Client: The target is an SRPBCC domain-containing protein from Arthrobacter, possibly a single domain of it. Its sequence is: MAAVDRIQAEVFLSCSVAHAWTVFVHEKGQWWPEMDFWPVAGSLLTEHWELDGVSFQATGVVEDVVEGRRLVFSWREGDWERPTTVECTFDSDGAGARICLTESGFAALSDGGALAADHRAGWVYHLQTLKQHVEETKTPHGVGERQSTEGVPGQPPP

The starting design is an 89-residue minibinder: MTELTEEEWNEEAREKLEDLEELMADLREAIESGAPKKERKRAWFLAKLKYKGLYYGLVIASLSPEEREAIEERAAEAVAELKELKKRV

Folding the sequences together gives this model.
């Protein structure tokens, strides 16, 4: 891959922007349980999970928060030379909400192009699980239903 | 949601498997050649991250069940080796 510095992903949610924000930053345990941070600048950020007995860790810091509209954090995986920066913006889009996510800084990493492509896949995955979660919680099916998410093994990775 | 087409996601998944196998070969070479510990650890870590990227790619892709299973089998072989080689990095 040529020198790729940034990637983007987005998702449309059939809910208010305020709801999208709440689910994204306050209810991560429901759709991305491995990710942990408070939506406060300076908060430590961690992602820790296991896939087929292989552990993955990312660490970082929340850089900026504009309640209901913007979250910026930086993070790095393992021995990356430098962190990348993730900016999430939350905007109304008709009757729904749109989350746009940009991660940048890959050009400063060895193998940055391949890492960027892998992170794009990861963001598409996570934004899809967020969308599924929002849709499932807005269209209840019968009282008391507990459901399992398809294709999620024991200690599910994202 | 994504800018890639169905077939582009399928091709990315295929490429990620090939990349993983290539990174595993690089890791084996680093170990066999006696590369410095820092280089062996980096090689191991890059292969590990590629496996994660492949996992995400396989979830997103629309591969036939047969092709998905074939890729998953090769990925499982690579991961088993990755875990075994960790002790040598």
């Amino acid at each position: 891959m040529a020198a790729v510095d940034r990637i983007q992903a987005e998702v449309f949610l059939s809910c208010s922007v305020a709801h999208a924000w709440t689910v994204f930053v306050h209810e991560k345990g429901q759709w991305w349980p491995e990710m942990d941070f408070w939506p406060v600048a300076g908060s430590l950020l961690t992602e820790h999970w296991e896939l087929d007995g292989v552990s993955f860790q990312a660490t970082g810091v929340v850089e900026d928060v504009v309640e209901g509209r913007r979250l910026v954090f930086s993070w790095r995986e393992g021995d990356w030379e430098r962190p990348t920066t993730v900016e999430c913006t939350f905007d109304s889009d008709g009757a729904g909400a749109r989350i746009c996510l940009t991660e940048s800084g890959f050009a400063a990493l060895s193998d940055g192009g391949a890492l960027a492509a892998d992170h794009r896949a990861g963001w598409v995955y996570h934004l899809q699980t967020l969308k599924q979660h929002v849709e499932e919680t807005k269209t209840p099916h019968g009282v008391g239903e507990r459901q399992s998410t398809e294709g999620v093994p024991g200690q599910p990775p994202p | 949601m994504t800018e890639l087409t169905e077939e582009e996601w399928n091709e990315e998944a295929r490429e990620k498997l090939e990349d993983l196998e290539e990174l595993m070969a690089d890791l084996r070479e680093a170990i066999e050649s006696g590369a410095p510990k820092k280089e062996r650890k980096r090689a191991w870590f890059l292969a590990k991250l590629k496996y994660k990227g492949l996992y995400y790619g396989l979830v997103i892709a629309s591969l036939s069940p047969e092709e998905r299973e074939a890729i998953e089998e090769r990925a499982a072989e690579a991961v088993a080796e990755l875990k075994e080689l960790k002790k040598r990095v």

What is the site like?

Consultant: The target offers a helix carrying D118, A121, V124 and Y125, a hydrophobic strand surface of W49, L51, V54 and F56, and acidic loops bearing E77, D79, E81 and D111. The binder meets these mainly with helix 2. All structures and binding changes here are predictions, not measurements. Each step is compared with the parent, the best design so far.

Client: Tag the E3D, L4T, F45V, L49A variant as better, worse or a tie.

Consultant: Far worse, by prediction. On binder helix 2, V45 trades phenylalanine's contacts with target E77 and G78 for D79, and A49 gives up packing against E77. Binder R42 also loses its salt bridge to target D79. Thinner loop coverage may outweigh T4's new hydrogen bond to target R120, though no substitution is isolated.

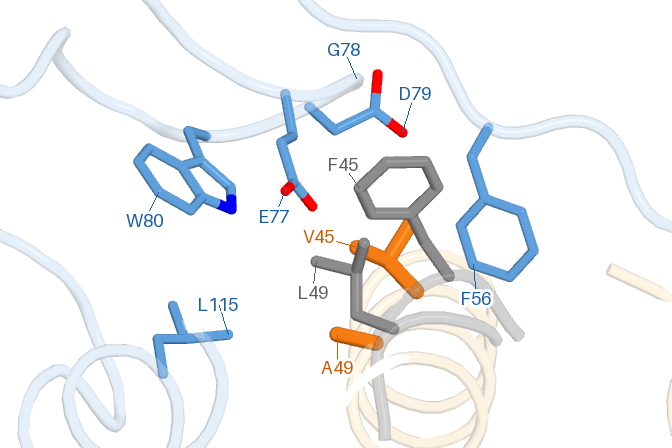
L49A and F45V near target E77, G78 and D79, with old side chains gray, new ones orange and target residues blue. In every panel, a dashed line is a polar contact in that particular model; the text follows the consensus of the predictions, so the two can differ.

Client: Will the target be bound less tightly after M1G, T2S, L49S and V59N?

Consultant: No, more tightly in the model, so this becomes the parent. Binder S2 gains a backbone hydrogen bond to target R120, S49 only grazes the E77 that leucine packed against, and N59 keeps valine's contact with target Y125. Binder F45 and Y56 gain packing against target D79 and H126, respectively. The credit belongs to the group.

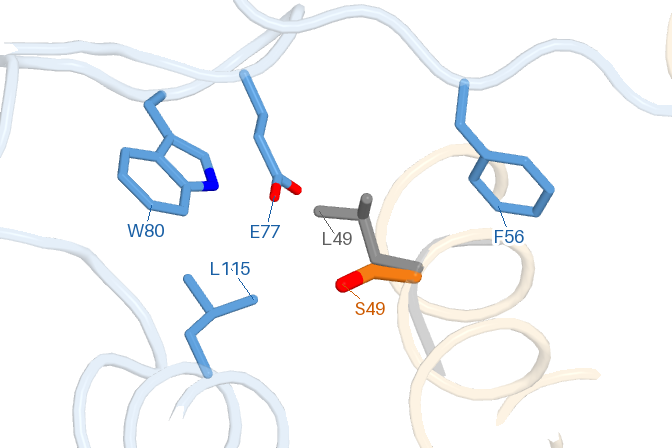
L49S beside target F56, E77, W80 and L115.

Client: If you tried E3K, S49D, K52E and I60Y, what would you anticipate?

Consultant: A large predicted decline, with no reliable placement of the binder. In the parent, K52 lies against target W49 and F56 and pairs with E77. Acids at binder positions 49 and 52 would face target E77 and D118, making repulsion a plausible cause.

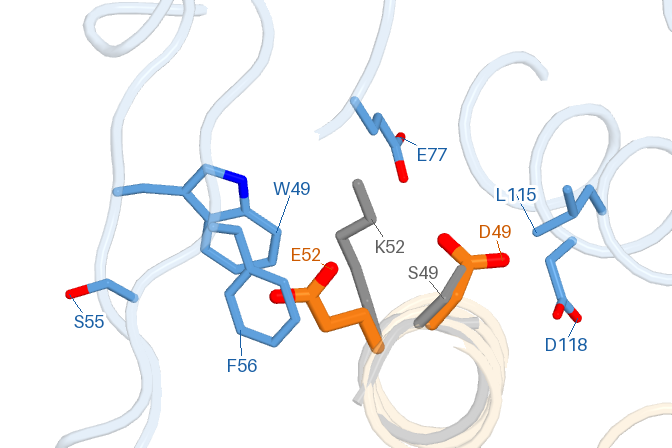
S49D and K52E laid onto the parent's pose, near target W49, F56, E77 and D118.

Client: Would swapping the parent for the S2D, R42Q, Y51F, V79M variant improve our hit?

Consultant: No, it's predicted to be a lateral change, so the parent stays. Binder Q42 loses arginine's salt bridges to target D79, E81 and D111, and F51 lacks the hydroxyl that bonded to target D52. Meanwhile M79, on helix 3, settles against target L51, D52 and V54, and binder K52 and K83 gain salt bridges. Gains and losses may cancel.

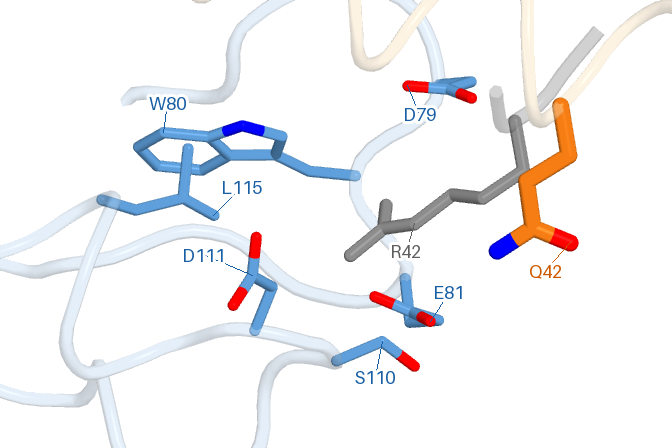
R42Q near target D79, E81, S110 and D111.

Client: Would the W9F, R42Q, K48T, K50R variant bind less well than the parent?

Consultant: Yes, far less well, as computed. Binder F9 keeps target V124 but loses A121, Q42 drops its salt bridges, and T48 retains target F56 while losing V54 and the bond to the S55 backbone. Binder R50 adds a salt bridge to target D111, apparently too little to make up for shortening the other side chains.

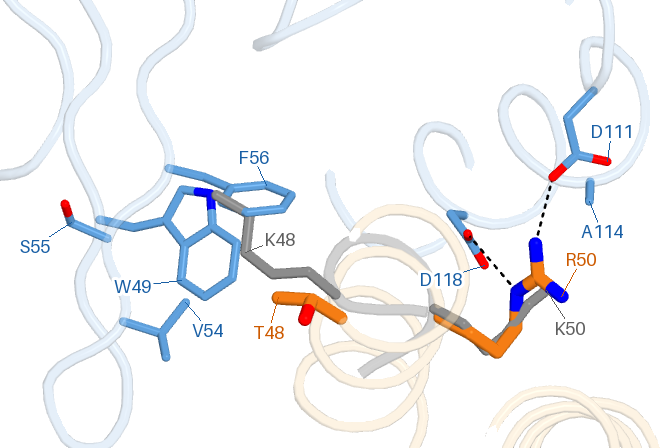
K48T and K50R with target V54, S55, F56, D111 and D118.

Client: Classify L17A as affinity-enhancing, affinity-reducing or neutral.

Consultant: Neutral in the prediction, and it isn't kept. Neither leucine nor alanine at this helix 1 position has a lasting contact with the target, which probably explains the indifference.

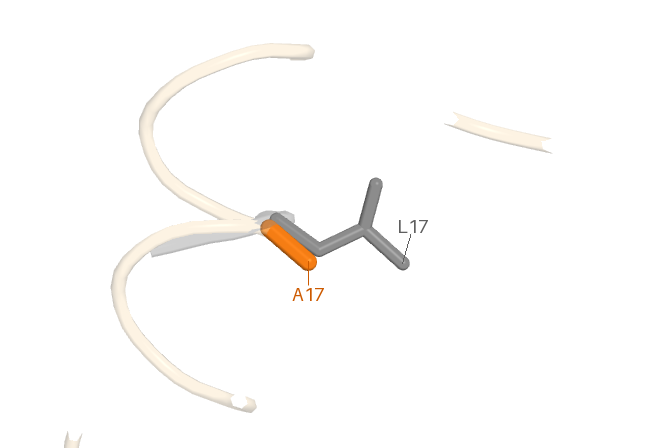
L17A, with no target residue close enough to draw.

Client: Is K50R alone better, worse or a tie?

Consultant: Worse, the model says. On helix 2, the lysine both packs against target D118 and forms a salt bridge with it. Arginine preserves the bridge but loses the packing. Since the charge is unchanged, its broad, flat tip may simply fit less well.

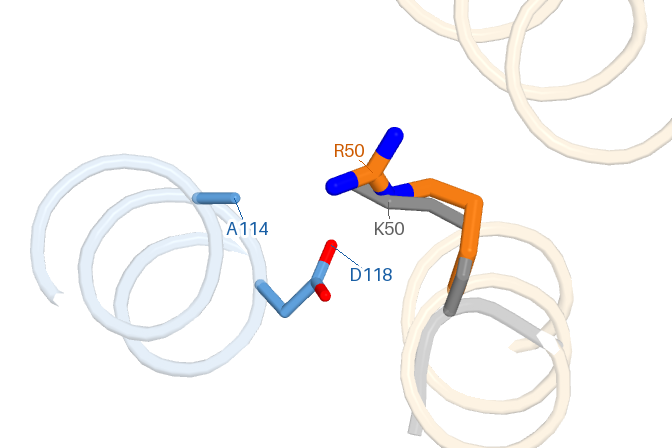
K50R beside target A114 and D118.

Client: Will the target be held less tightly after K16F, K50E, N59T and I60F?

Consultant: Yes, less tightly, by prediction. Binder E50 puts a negative charge beside target D118, and F16 exchanges its own salt bridge to D118 for packing against A121. Binder T59 stays on target Y125, while F60 leaves A121 and V124 for Q128, T129 and Q132. Despite new bonds from the binder's N-terminus, repulsion and shifted packing could account for the decline.

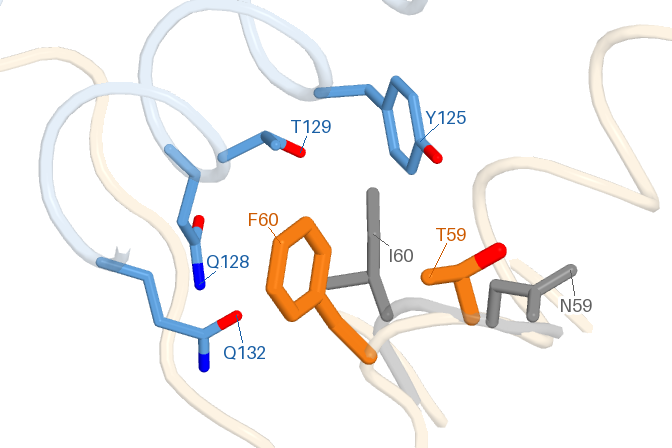
I60F and N59T near target Y125, Q128, T129 and Q132, with the parent laid onto the new pose.

Client: What would you expect from L4E, F45M, Y56R and I60R?

Consultant: A steep computed decline, and no trustworthy pose to read contacts from. The parent's Y56 and I60 together cover target W49, A121, V124 and Y125. Burying charged arginines on that largely nonpolar patch would probably be costly, although the other substitutions may contribute.

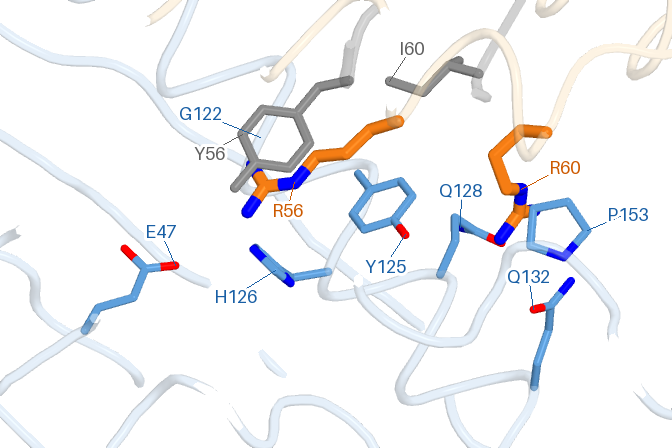
Y56R and I60R with target G122, Y125, H126 and Q128.

Client: Would replacing the parent with the S62T variant improve our hit?

Consultant: No, it's a sideways move in the model, and S62 stays. This binder loop position makes no persistent target contact with either residue, so the extra methyl group seems to have nothing to work with.

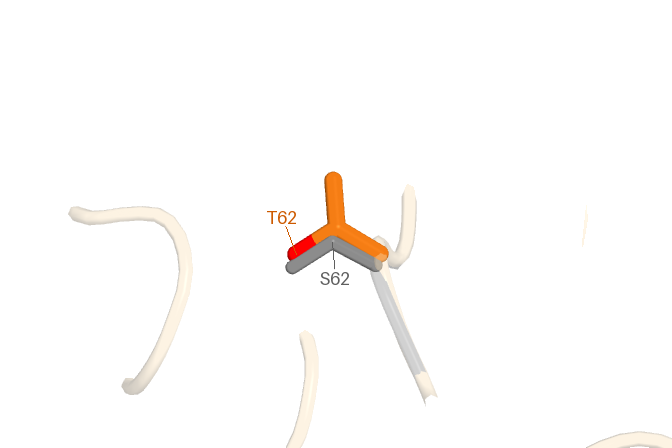
S62T, with no target residue near enough to show.

Client: Would the W9L, K52L, N59T, K83M variant bind less well?

Consultant: Yes, much less well by prediction, and its position on the target is uncertain. Leucine cannot reproduce binder K52's salt bridge to target E77, nor can methionine supply binder K83's hydrogen bond to the target D52 backbone. W9L also shrinks the side chain covering target A121 and V124. Any of these could matter.

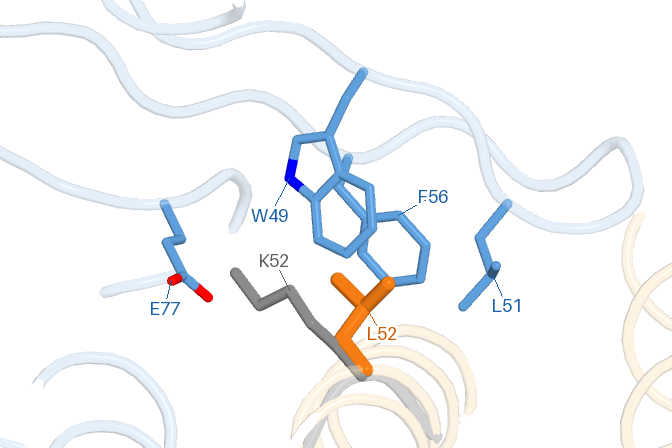
K52L laid onto the parent's pose, among target W49, L51, F56 and E77.

Client: How would you classify E3S: affinity-enhancing, affinity-reducing or neutral?

Consultant: It's computed to be neutral, so the parent is unchanged. Position 3, in the binder's N-terminal loop, has no steady partner on the target before or after, and removing its charge appears to matter little.

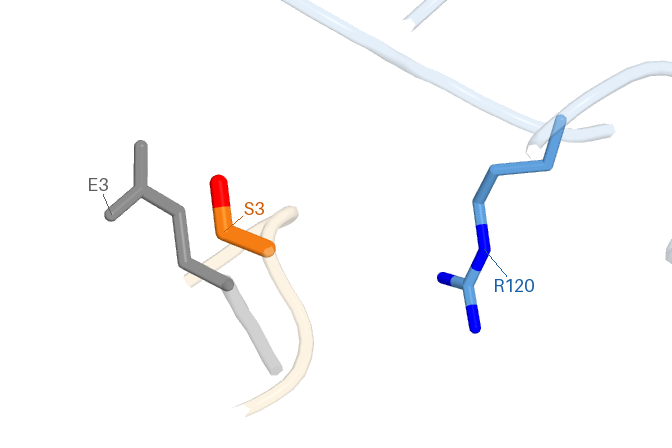
E3S near target R120.

Client: Tag K16M as better, worse or a tie.

Consultant: Better, as predicted, and it becomes the parent. On helix 1, methionine gives up lysine's salt bridge to target D118 and just brushes A117, D118 and A121. Elsewhere, binder S49 gains a hydrogen bond to D118, binder K50 adds a backbone hydrogen bond with it, and binder L46 meets target L115. Removing the lysine may free D118 to engage helix 2.

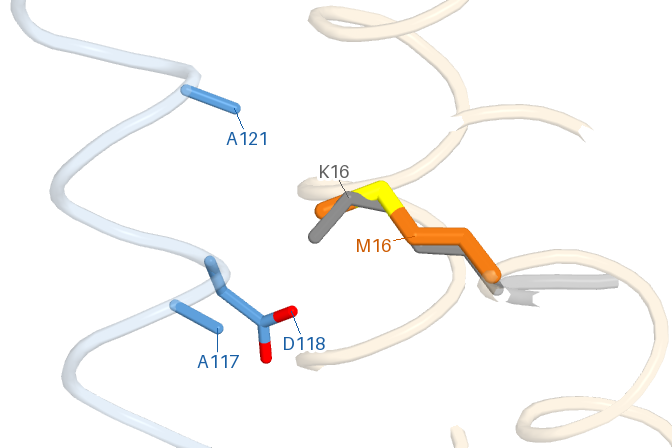
K16M beside target A117, D118 and A121.

Client: Will binding be less tight after K41Y, L46F, S49G and Y56D?

Consultant: Yes, far less tight in the model. Binder D56 loses target W49 and sets a carboxylate against A121, G122 and Y125. Binder G49 loses the hydrogen bond to target D118, and K52's salt bridge to target E77 disappears. Binder Y41 gains packing against target D79 and F46 keeps leucine's partners, so buried charge and lost bonds seem the likelier causes.

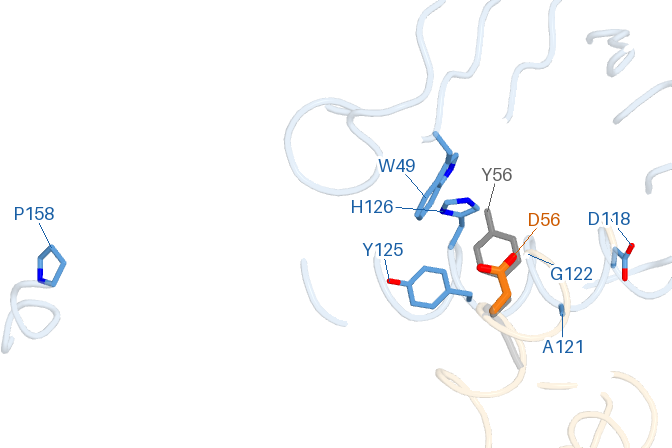
Y56D among target W49, A121, G122 and Y125.

Client: If you tried R42Y, S49Y, Y55K and Y56F, what outcome would you anticipate?

Consultant: A large decline in predicted binding, without a dependable pose. Judging from the parent, R42Y removes the charge paired with the target's acidic loops, S49Y may crowd target D118, and Y55K brings charge to target W49 and L51. The effect of Y56F can't be separated from these.

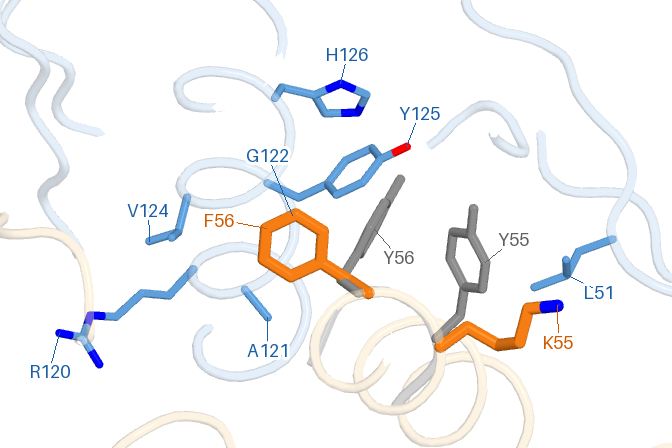
Y56F and Y55K laid onto the parent's pose, near target L51, A121, Y125 and H126.

Client: Would swapping the parent for the S49I variant improve our hit?

Consultant: No, it's a predicted setback. Isoleucine packs against target E77, L115 and D118 but cannot make serine's hydrogen bond to D118. Its binder neighbours lose contacts too: R42 with target E81, F45 with E77, and L46 with L115. A branched hydrophobic group seems poorly suited to this acidic spot.

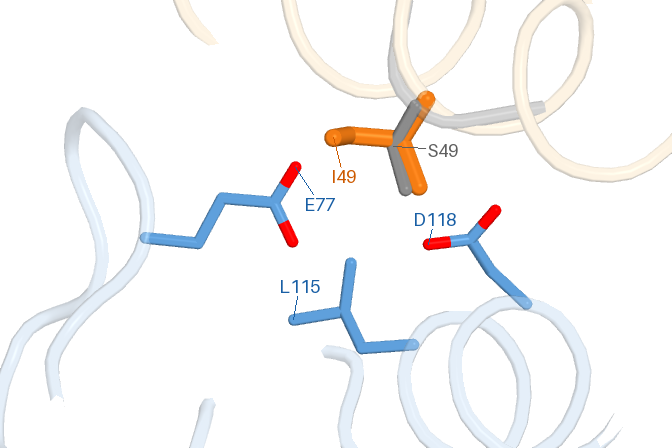
S49I beside target E77, L115 and D118.

Client: Would the E3D, K41L, K48E, V79L variant bind less well than the parent?

Consultant: No, about as well by prediction, and the parent stays. Binder E48 keeps target F56 but loses V54 and the S55 backbone bond. Binder L79 now rests against target L51, D52 and V54, and binder W44 also reaches V54, which may compensate. Positions 3 and 41 have little contact either way.

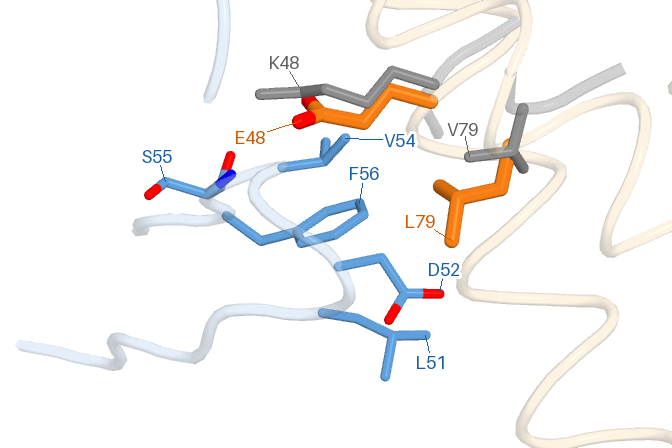
K48E and V79L with target L51, D52, V54, S55 and F56.

Client: Classify the G1M, Y51L, Y55V, G57Y variant as affinity-enhancing, affinity-reducing or neutral.

Consultant: Strongly affinity-reducing, as modelled. The smaller residues at binder positions 51 and 55 only skim the target's strands, and the hydrogen bond to target D52 is gone. Binder Y57 bonds to target R120 and covers A121 and V124, but binder W9 and I60 lose A121. The new ring may displace existing contacts while the strands are left poorly covered.

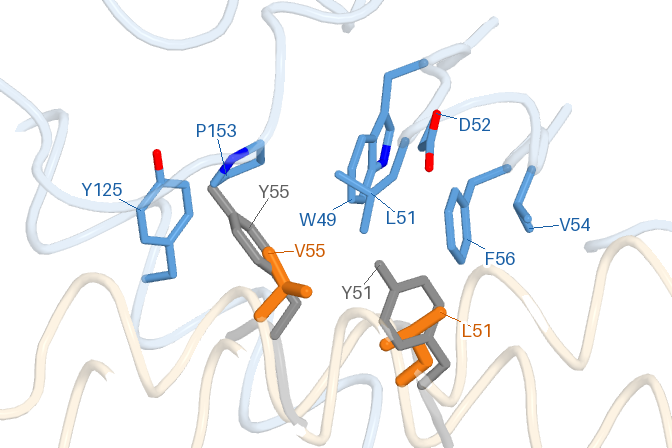
Y51L and Y55V near target W49, L51, D52 and F56.

Client: Which design comes out best overall?

Consultant: The one carrying M1G, T2S, K16M, L49S and V59N. It is predicted to bind far better than the start, with a confidently modelled interface. Its sequence is: GSELTEEEWNEEAREMLEDLEELMADLREAIESGAPKKERKRAWFLAKSKYKGLYYGLNIASLSPEEREAIEERAAEAVAELKELKKRV

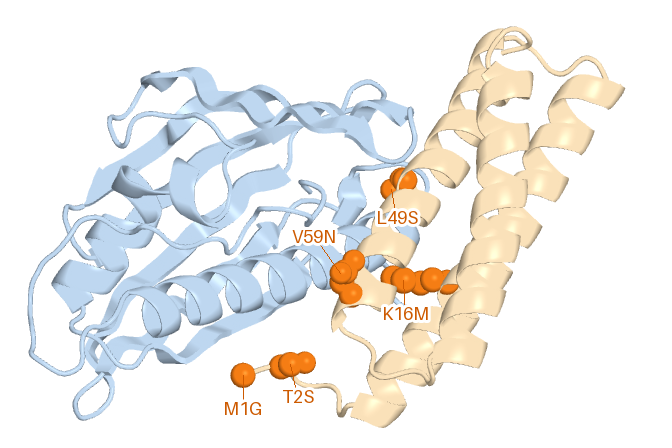
The whole final complex, with the target pale blue, the binder pale orange and side chains that differ from the start as orange spheres.

Client: So what does this target want from a binder?

Consultant: The predictions favor large nonpolar or aromatic side chains over its hydrophobic surfaces: binder W9, Y56 and I60 on the target helix, and binder Y51 and Y55 on the strands. Binder F45 covers the loop around target D79, and L46 meets target L115. Toward the acids, they favor positive charge, with binder K50 at target D118 and K52 at target E77. Binder R42 and K48 also make polar contacts, but each is replaced without net loss in a variant that enlarges position 79. Most of this evidence comes from grouped substitutions.

The clearest preferences, from single substitutions, surround target D118: methionine over lysine at binder position 16, serine over isoleucine at 49, and lysine over arginine at 50. The predictions argue against acids facing target E77 or D118, charges at binder positions 55, 56 and 60, bulk at 49, and shrinking the interface's aromatic side chains.